# Nanobody mutations against a bacterial 4'-phosphopantetheinyl transferase domain-containing protein

The starting design was a 118-residue nanobody that set all three CDR loops against a largely helical surface of its target, a bacterial 4'-phosphopantetheinyl transferase domain-containing protein. Every structure and binding effect here was computed, not measured.

Target: MEILGVGTDIEIINSFRAKPYDGHKVLYNKIFSKAEISYCLNKNDSYASFAGKFCAKEAVIKAFKHTNLFDIISVEIINNANGEPEAFTNGNKLHCFLSISHTNDQALAFCVAYA

Starting binder: QVQLVESGGGLVQAGGSLRLSCAASRSSFLLFDIGWYRQAPGKQRELVADIDPEGGTNYADSVKGRFTIARDNAKNTAYLQMNSLKPEDTAVYYCNAKHVFKPGLELWGQGTQVTVSS

Folding the sequences together gives this model.
């Protein structure tokens, strides 16, 4: 296994709470897929979840900078049956390890791309 | 680094029109509030117009009906169409970009001079 890149991102959750989905659907759809939106809205703290997935997308883009450019919407973060986040582009699973964490105030993600 | 580059300023007769452009190099405007500010000599910098990522706009009362802000996300560019220009519109015009989710991520251009002669 060869490590091709690493990426991390940290975000303030209150930035997402200040622009909630119900008043900003167009904005959220520029960032998140319908599946991601549905997942986050079903969580107890929806905006920690949105911030977490945003961090994950940013971390993935940074980890894969050695390849093609990724728009934030083109990276989809889907949780598997064990609740673990996995990254996809155009329906294809990206080869990376991905972890998301948050406090009450901040979300963080870390991504390691591998061959 | 993201850089903002303004263009389209110049000298114009009262009643005339100018179109200012603001382009970001190497980065997307997609998640930014874009604004135009102006500063006349001896005056405070003031907001002229802004446009959010969803296309919502605001205008200063002094320019409503005369100025139109627009954005073209595919070209990563924002525009200020200035019609019916008056001598009091004379100022340096600055482009500004503020990220909607990353507080403190704010970019400024170097400014472009607009001079309206009577």
């Amino acid at each position: 296994m060869e490590i091709l890149g690493v990426g991390t991102d940290i975000e303030i959750i209150n930035s997402f709470r200040a622009k909630p989905y119900d008043g900003h659907k167009v904005l959220y759809n520029k960032i998140f897929s319908k599946a991601e939106i549905s997942y986050c809205l079903n969580k107890n703290d929806s905006y920690a979840s949105f911030a977490g997935k945003f961090c994950a997308k940013e971390a993935v883009i940074k980890a894969f900078k050695h390849t093609n450019l990724f728009d934030i919407i083109s990276v989809e973060i889907i949780n598997n049956a064990n609740g673990e986040p996995e990254a996809f582009t155009n329906g294809n699973k990206l080869h990376c390890f991905l972890s998301i964490s948050h406090t009450n105030d901040q979300a963080l993600a870390f991504c390691v791309a591998y061959a | 680094q993201v850089q903002l580059v303004e263009s389209g300023g110049g000298l114009v007769q009262a009643g005339g029109s100018l179109r200012l452009s603001c382009a970001a190099s190497r980065s997307s405007f997609l998640l930014f509030d874009i604004g135009w500010y102006r500063q006349a000599p001896g005056k405070q910098r003031e907001l002229v117009a802004d446009i959010d990522p969803e296309g919502g706009t605001n205008y200063a009362d002094s320019v409503k009906g005369r100025f139109t802000i627009a954005r073209d996300n595919a070209k990563n560019t924002a525009y200020l169409q200035m019609n019916s220009l008056k001598p009091e519109d004379t100022a340096v015009y600055y482009c500004n970009a503020k990220h909607v989710f990353k507080p403190g991520l704010e970019l400024w251009g170097q400014g472009t001079q607009v001079t309206v002669s009577s």

CDR1 lay against target Lys30, Ile31 and Phe54, and CDR2 against target His24, Val26 and Leu27. CDR3 spanned a hydrophobic patch and the target's acidic Glu11 and Glu58.

Numbering is sequential along each chain, not by an antibody scheme, and residues are the binder's unless marked as the target's. Each round mutated the baseline, the best design up to that point.

## 1. p.Glu54Gln/p.Phe101Ala

Glu54 in CDR2 hydrogen-bonded to the backbone of target Leu27, while Phe101 in CDR3 nestled among target Phe16, Leu27, Tyr28 and Ile31. With both mutations, predicted affinity fell sharply. No reliable pose emerged, though removing the ring plausibly emptied the hydrophobic patch.

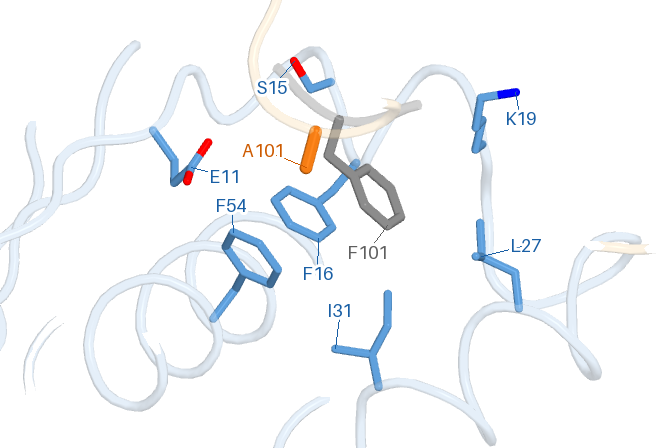
Close-up of p.Phe101Ala, with the old side chain gray, the new one orange and target residues, including Phe16, Leu27 and Ile31, blue. Only one of the repeated predictions is pictured each time, with dashes for its possible hydrogen bonds; a bond that most other predictions lack is treated as absent in the text.

## 2. p.Leu31Lys/p.Pro53Tyr

Leu31 in CDR1 touched target Ile31 and Phe54, and Pro53 in CDR2 rested on target Leu27. Once the pair was introduced, modelled binding weakened greatly. The binder could not be placed confidently; either a charge against nonpolar residues or tyrosine's bulk may have been responsible.

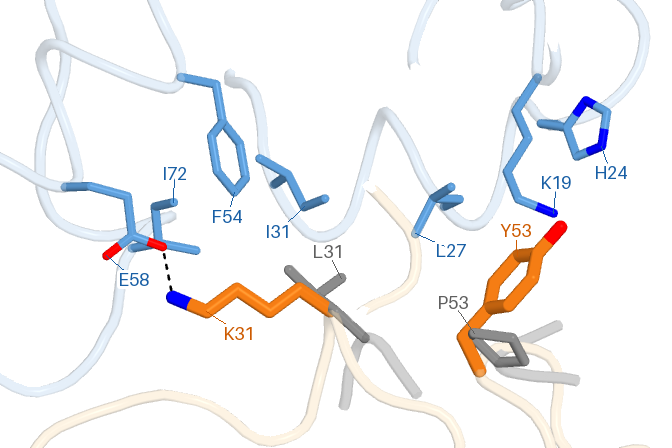
p.Leu31Lys/p.Pro53Tyr with target Leu27, Ile31 and Phe54.

## 3. p.Leu30Ser/p.Leu31Thr

Leu30 leaned on target Lys30, and Leu31 on target Ile31 and Phe54. The variant's predicted grip was looser than before. Ser30 kept its contact, but Thr31 missed target Phe54 and Pro103 lost its packing, suggesting that small polar residues supported the interface less well.

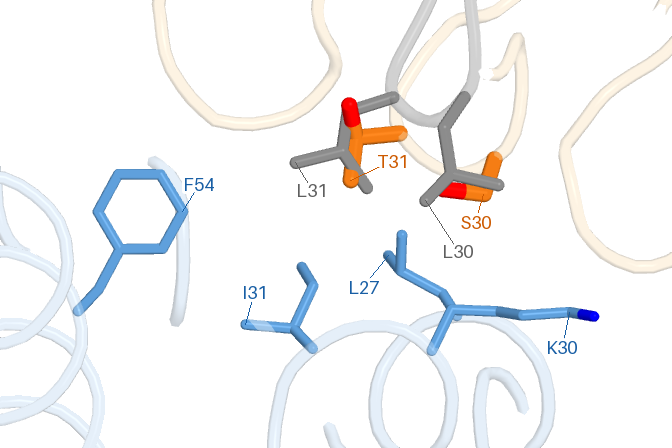
p.Leu30Ser/p.Leu31Thr with target Lys30, Ile31 and Phe54.

## 4. p.Pro53Tyr/p.His99Leu

Pro53 sat on target Leu27, while His99 in CDR3 only grazed target Phe54. Binding-wise, the variant was predicted to be severely impaired. Tyr53 added target Lys19 and Leu99 made no lasting contact. Glu54 lost its backbone bond, perhaps because the tyrosine displaced CDR2.

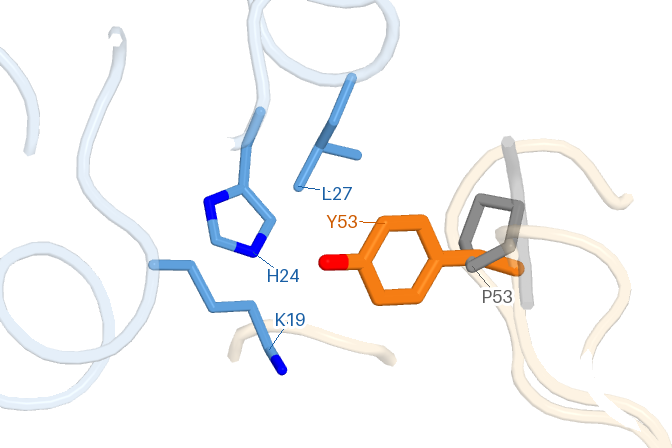
p.Pro53Tyr with target Lys19, His24 and Leu27.

## 5. p.Glu54Leu/p.Phe101Trp

Glu54 bonded to the target backbone and Phe101 occupied the hydrophobic patch. With these mutations, computed affinity dropped steeply. There was no dependable pose, but a leucine side chain cannot hydrogen-bond, and tryptophan may have been too large.

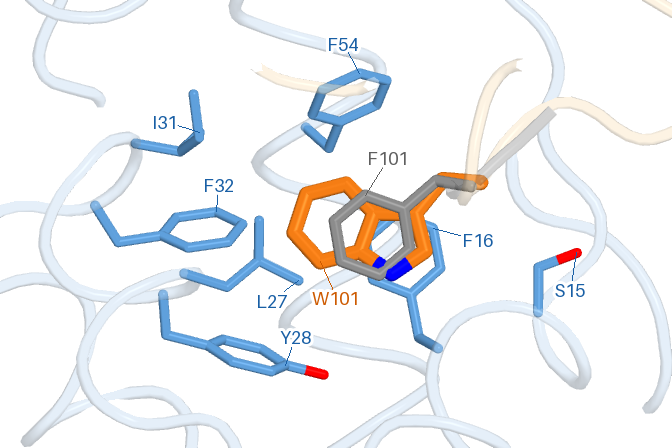
p.Phe101Trp with target Phe16, Tyr28 and Phe54.

## 6. p.Ser28Glu/p.Glu54Asp

Ser28 in CDR1 had no steady partner; Glu54 lay along target His24, Val26 and Leu27. When both changed, predicted binding improved, and the variant became the baseline.

Glu28 stayed free, while Asp54 bonded to the backbone of target Lys25 and Val26. Asp33 gained a salt bridge to target Lys19, and Phe101 reached target Phe54. The shorter carboxylate probably suited the exposed amides at the start of the target helix, although neither mutation was tested alone.

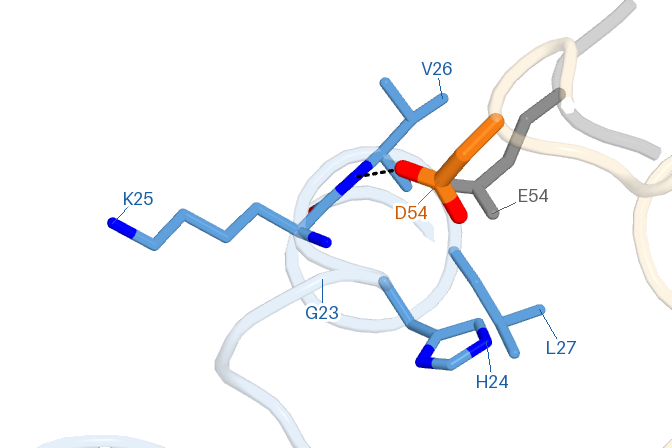
p.Glu54Asp with target His24, Lys25 and Val26.

## 7. p.Val100Glu/p.Phe101Val

Val100 in CDR3 touched target Lys19 and Leu27, beside Phe101 in the hydrophobic patch. The variant's modelled grip was far looser. Glu100 kept both contacts, but Val101 retained only target Phe16 and Phe54, and the Asp33 salt bridge disappeared. Valine likely underfilled the patch.

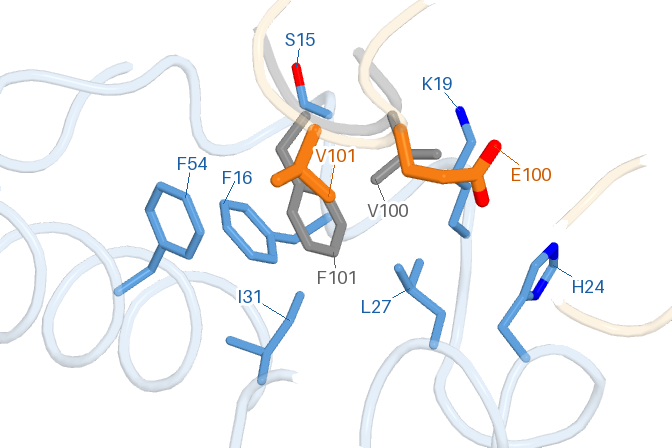
p.Val100Glu/p.Phe101Val with target Phe16, Lys19 and Leu27.

## 8. p.Pro53Val/p.Asp54Glu/p.Lys98Arg/p.Phe101Leu

Pro53 and Phe101 shared target Leu27, Asp54 held the helix backbone, and Lys98 in CDR3 had no stable contact. In the prediction, binding was impaired. The Val53 backbone bonded to target Lys30 and Arg98 stayed free. Glu54 lacked the backbone bonds and Leu101 missed target Leu27 and Tyr28, either of which could explain the decline.

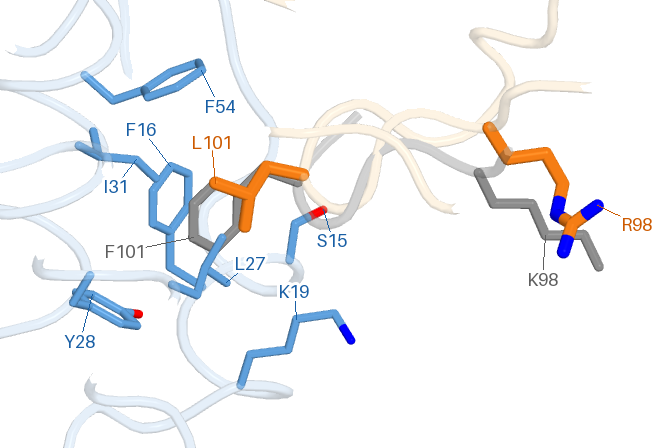
p.Lys98Arg/p.Phe101Leu with target Phe16, Leu27 and Tyr28.

## 9. p.Asp54Met/p.Val100Asp

Asp54 bonded to target Lys25 and Val26, and Val100 met target Lys19 and Leu27. For a binder carrying both mutations, expected affinity plunged. No trustworthy pose resulted; reversing the polar and nonpolar character of these positions may have suited neither.

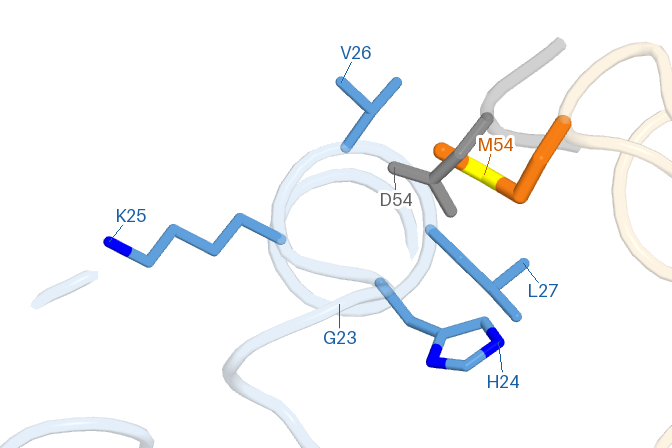
p.Asp54Met with target His24, Lys25 and Val26.

## 10. p.Asp52Arg/p.Phe101Ile

Asp52 in CDR2 brushed target Lys19 and His24, while Phe101's partners included target Leu27 and Tyr28. With the pair introduced, predicted binding weakened greatly. The pose shifted, Arg52 found no partner, and Ile101 traded target Leu27 and Tyr28 for target Ile31. The charge reversal and the missing ring were both plausible causes.

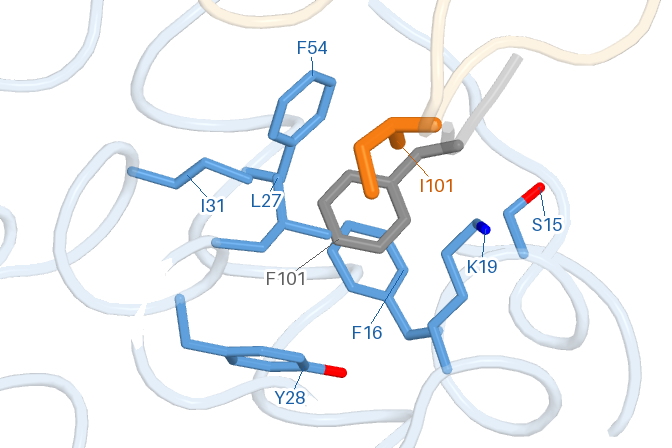
p.Phe101Ile with target Phe16, Ile31 and Phe54.

## 11. p.Phe29Leu/p.Gly55Glu

Neither Phe29 in CDR1 nor Gly55 in CDR2 steadily touched the target. The variant's computed grip was looser than before. The new residues also made no lasting contact, so the cost may have been indirect: Glu28 approached the like-charged target Asp71, and Lys102 lost its bridge to target Glu58.

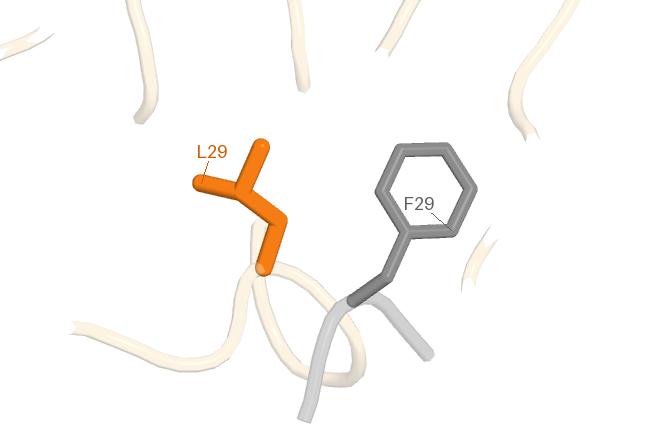
p.Phe29Leu, with no target residue near enough to draw.

## 12. p.Ile34Val/p.Pro53Gly/p.Gly55Glu/p.Gly56Ile

Among these CDR1 and CDR2 residues, only Pro53 had a steady partner, target Leu27. Binding-wise, the variant was predicted to be improved, and all four mutations were carried forward.

Target Lys30 now hydrogen-bonded to the Gly53 backbone and formed a salt bridge with Glu55, while Val34 and Ile56 stayed off the target. Asp54 gained a bond to target His24, though Asp33 lost its bridge. Since Glu55 had found no partner in round 11, the accompanying mutations, perhaps the flexible glycine, may have brought it within reach.

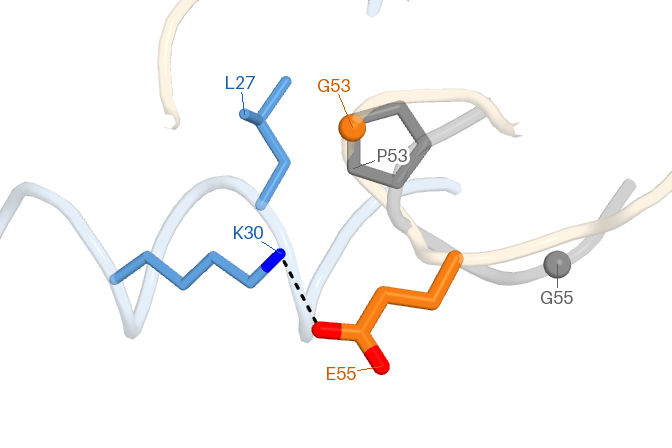
p.Pro53Gly/p.Gly55Glu with target Leu27 and Lys30.

## 13. p.Asp54His/p.Pro103Met

Asp54 hydrogen-bonded to target His24, Val26 and Leu27, and Pro103 in CDR3 touched target Ile12. With both replaced, predicted affinity fell sharply. Met103 added target Ser15, but His54 merely rested on target His24. Losing the carboxylate's hydrogen bonds probably outweighed the extra packing.

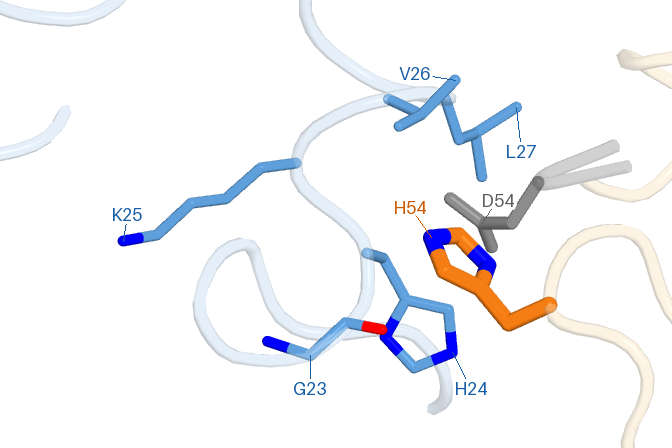
p.Asp54His with target His24, Val26 and Leu27.

## 14. p.Val100Gln/p.Lys102Tyr

Val100 contacted target Leu27, and Lys102 formed salt bridges with target Asp9 and Glu11. Introducing the pair weakened modelled binding drastically. The pose was uncertain, but tyrosine could not supply the positive charge that this acidic strand appeared to favor.

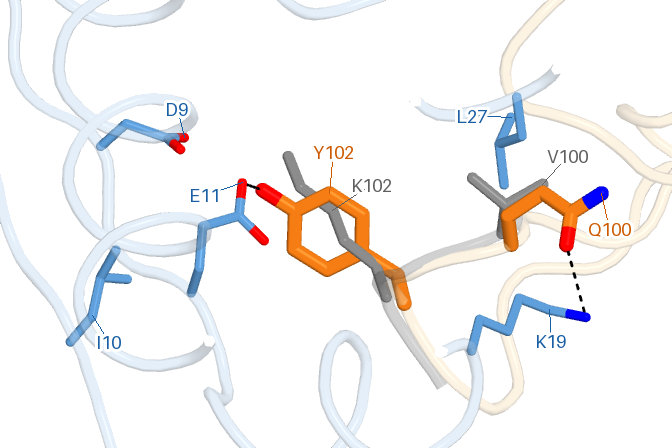
p.Val100Gln/p.Lys102Tyr with target Asp9, Glu11 and Leu27.

## 15. p.Gly53Leu/p.Val100His/p.Phe101Met/p.Pro103Thr

Gly53 bonded to target Lys30, Val100 and Phe101 covered the hydrophobic patch, and Pro103 met target Ile12. The variant's predicted grip was much looser. All four replacements touched the target, but Met101 lost target Ser15 and Tyr28, and Asp54 lost bonds to target His24 and Val26. Both loops seemed disturbed, with no single cause isolated.

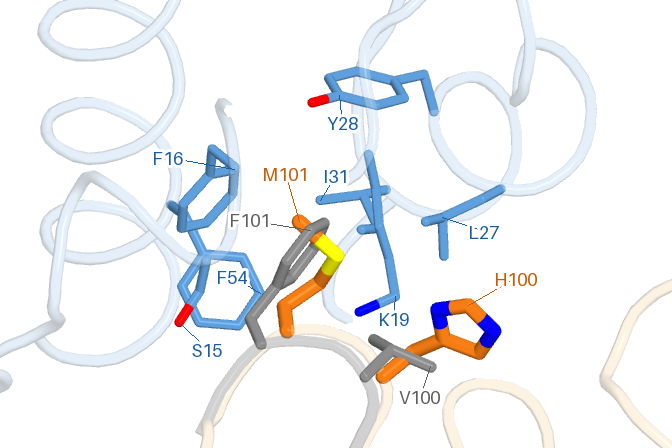
p.Val100His/p.Phe101Met with target Ser15, Lys19 and Tyr28.

## 16. p.Glu28Lys/p.Gly53Ile

Glu28 sat near the like-charged target Glu58, and Gly53 bonded to target Lys30. Computed binding was badly impaired. Lys28 bridged to target Asp71 and Ile53 touched target Leu27, yet Asp54 lost the same bonds as in round 15. Bulk at position 53 may therefore have dislodged its neighbor.

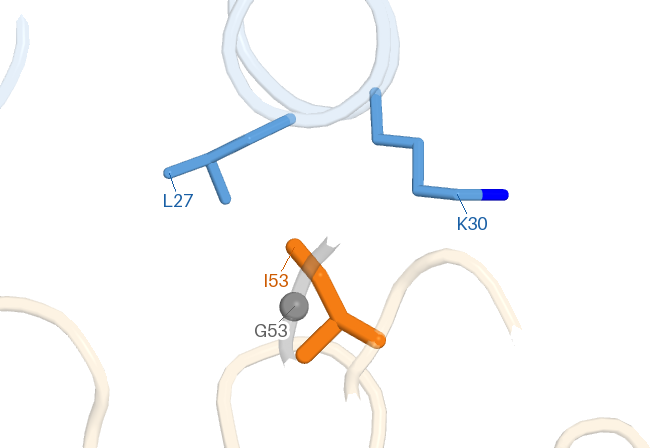
p.Gly53Ile with target Leu27 and Lys30.

## 17. p.Phe29Leu/p.Asp33Ala

In CDR1, Phe29 had no steady partner and Asp33 now only skimmed target Lys19. With both mutations, predicted affinity rose, giving a new baseline.

Neither new residue held the target, so direct contacts did not explain the gain. The loop may have resettled: Glu28 left target Glu58 and bonded to the backbone of target Ile72, albeit beside the acidic target Asp71.

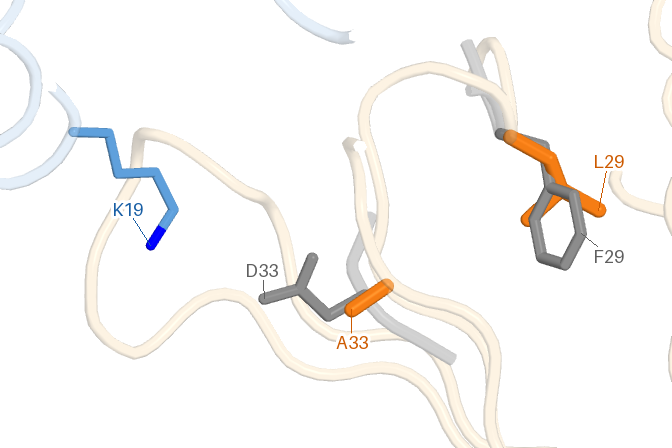
p.Phe29Leu/p.Asp33Ala with target Lys19.

## 18. p.Glu28His/p.Leu31Ile/p.Asp54Glu/p.Lys102Leu

Glu28 and Leu31 both touched target Ile72, Asp54 bonded to target His24, and Lys102 paired with target Asp9 and Glu11. Once these mutations were introduced, predicted binding weakened greatly. His28 bonded to the backbone of target Phe70, but binder Ile31 missed target Ile72 and Glu54 lacked the bond to target His24. Leu102 forfeited the salt bridges, plausibly a major part of the loss.

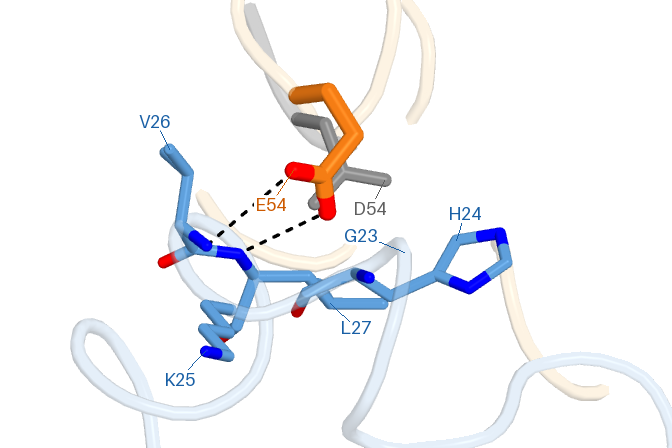
p.Asp54Glu with target His24, Val26 and Leu27.

## The resulting design and what the target favored

The best design came from round 17 and carried p.Ser28Glu/p.Phe29Leu/p.Asp33Ala/p.Ile34Val/p.Pro53Gly/p.Glu54Asp/p.Gly55Glu/p.Gly56Ile. It was predicted to bind far better than the start, through a confidently modelled interface.

Final binder: QVQLVESGGGLVQAGGSLRLSCAASRSELLLFAVGWYRQAPGKQRELVADIDGDEITNYADSVKGRFTIARDNAKNTAYLQMNSLKPEDTAVYYCNAKHVFKPGLELWGQGTQVTVSS

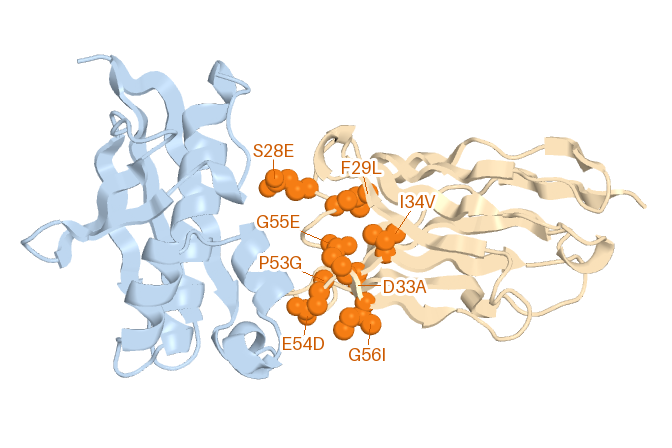
The final complex, with the target pale blue, the binder pale orange and side chains that differ from the start as orange spheres.

In CDR3, the predictions favored the aromatic Phe101 in the hydrophobic patch, nonpolar Val100 on target Leu27, and positive Lys102 facing target Asp9 and Glu11. In CDR2, they favored the short acid Asp54 at the start of the target helix, flanked by Gly53 and Glu55 engaging target Lys30. In CDR1, Leu31 supplied hydrophobic contact with target Ile31, Phe54 and Ile72, and Glu28 reached the target backbone.

The predictions disfavored designs that replaced Leu31, Phe101 or Lys102, put bulk at position 53, removed the acid at 54, or made position 100 polar. Every round combined mutations, so these preferences for individual positions remained inferences.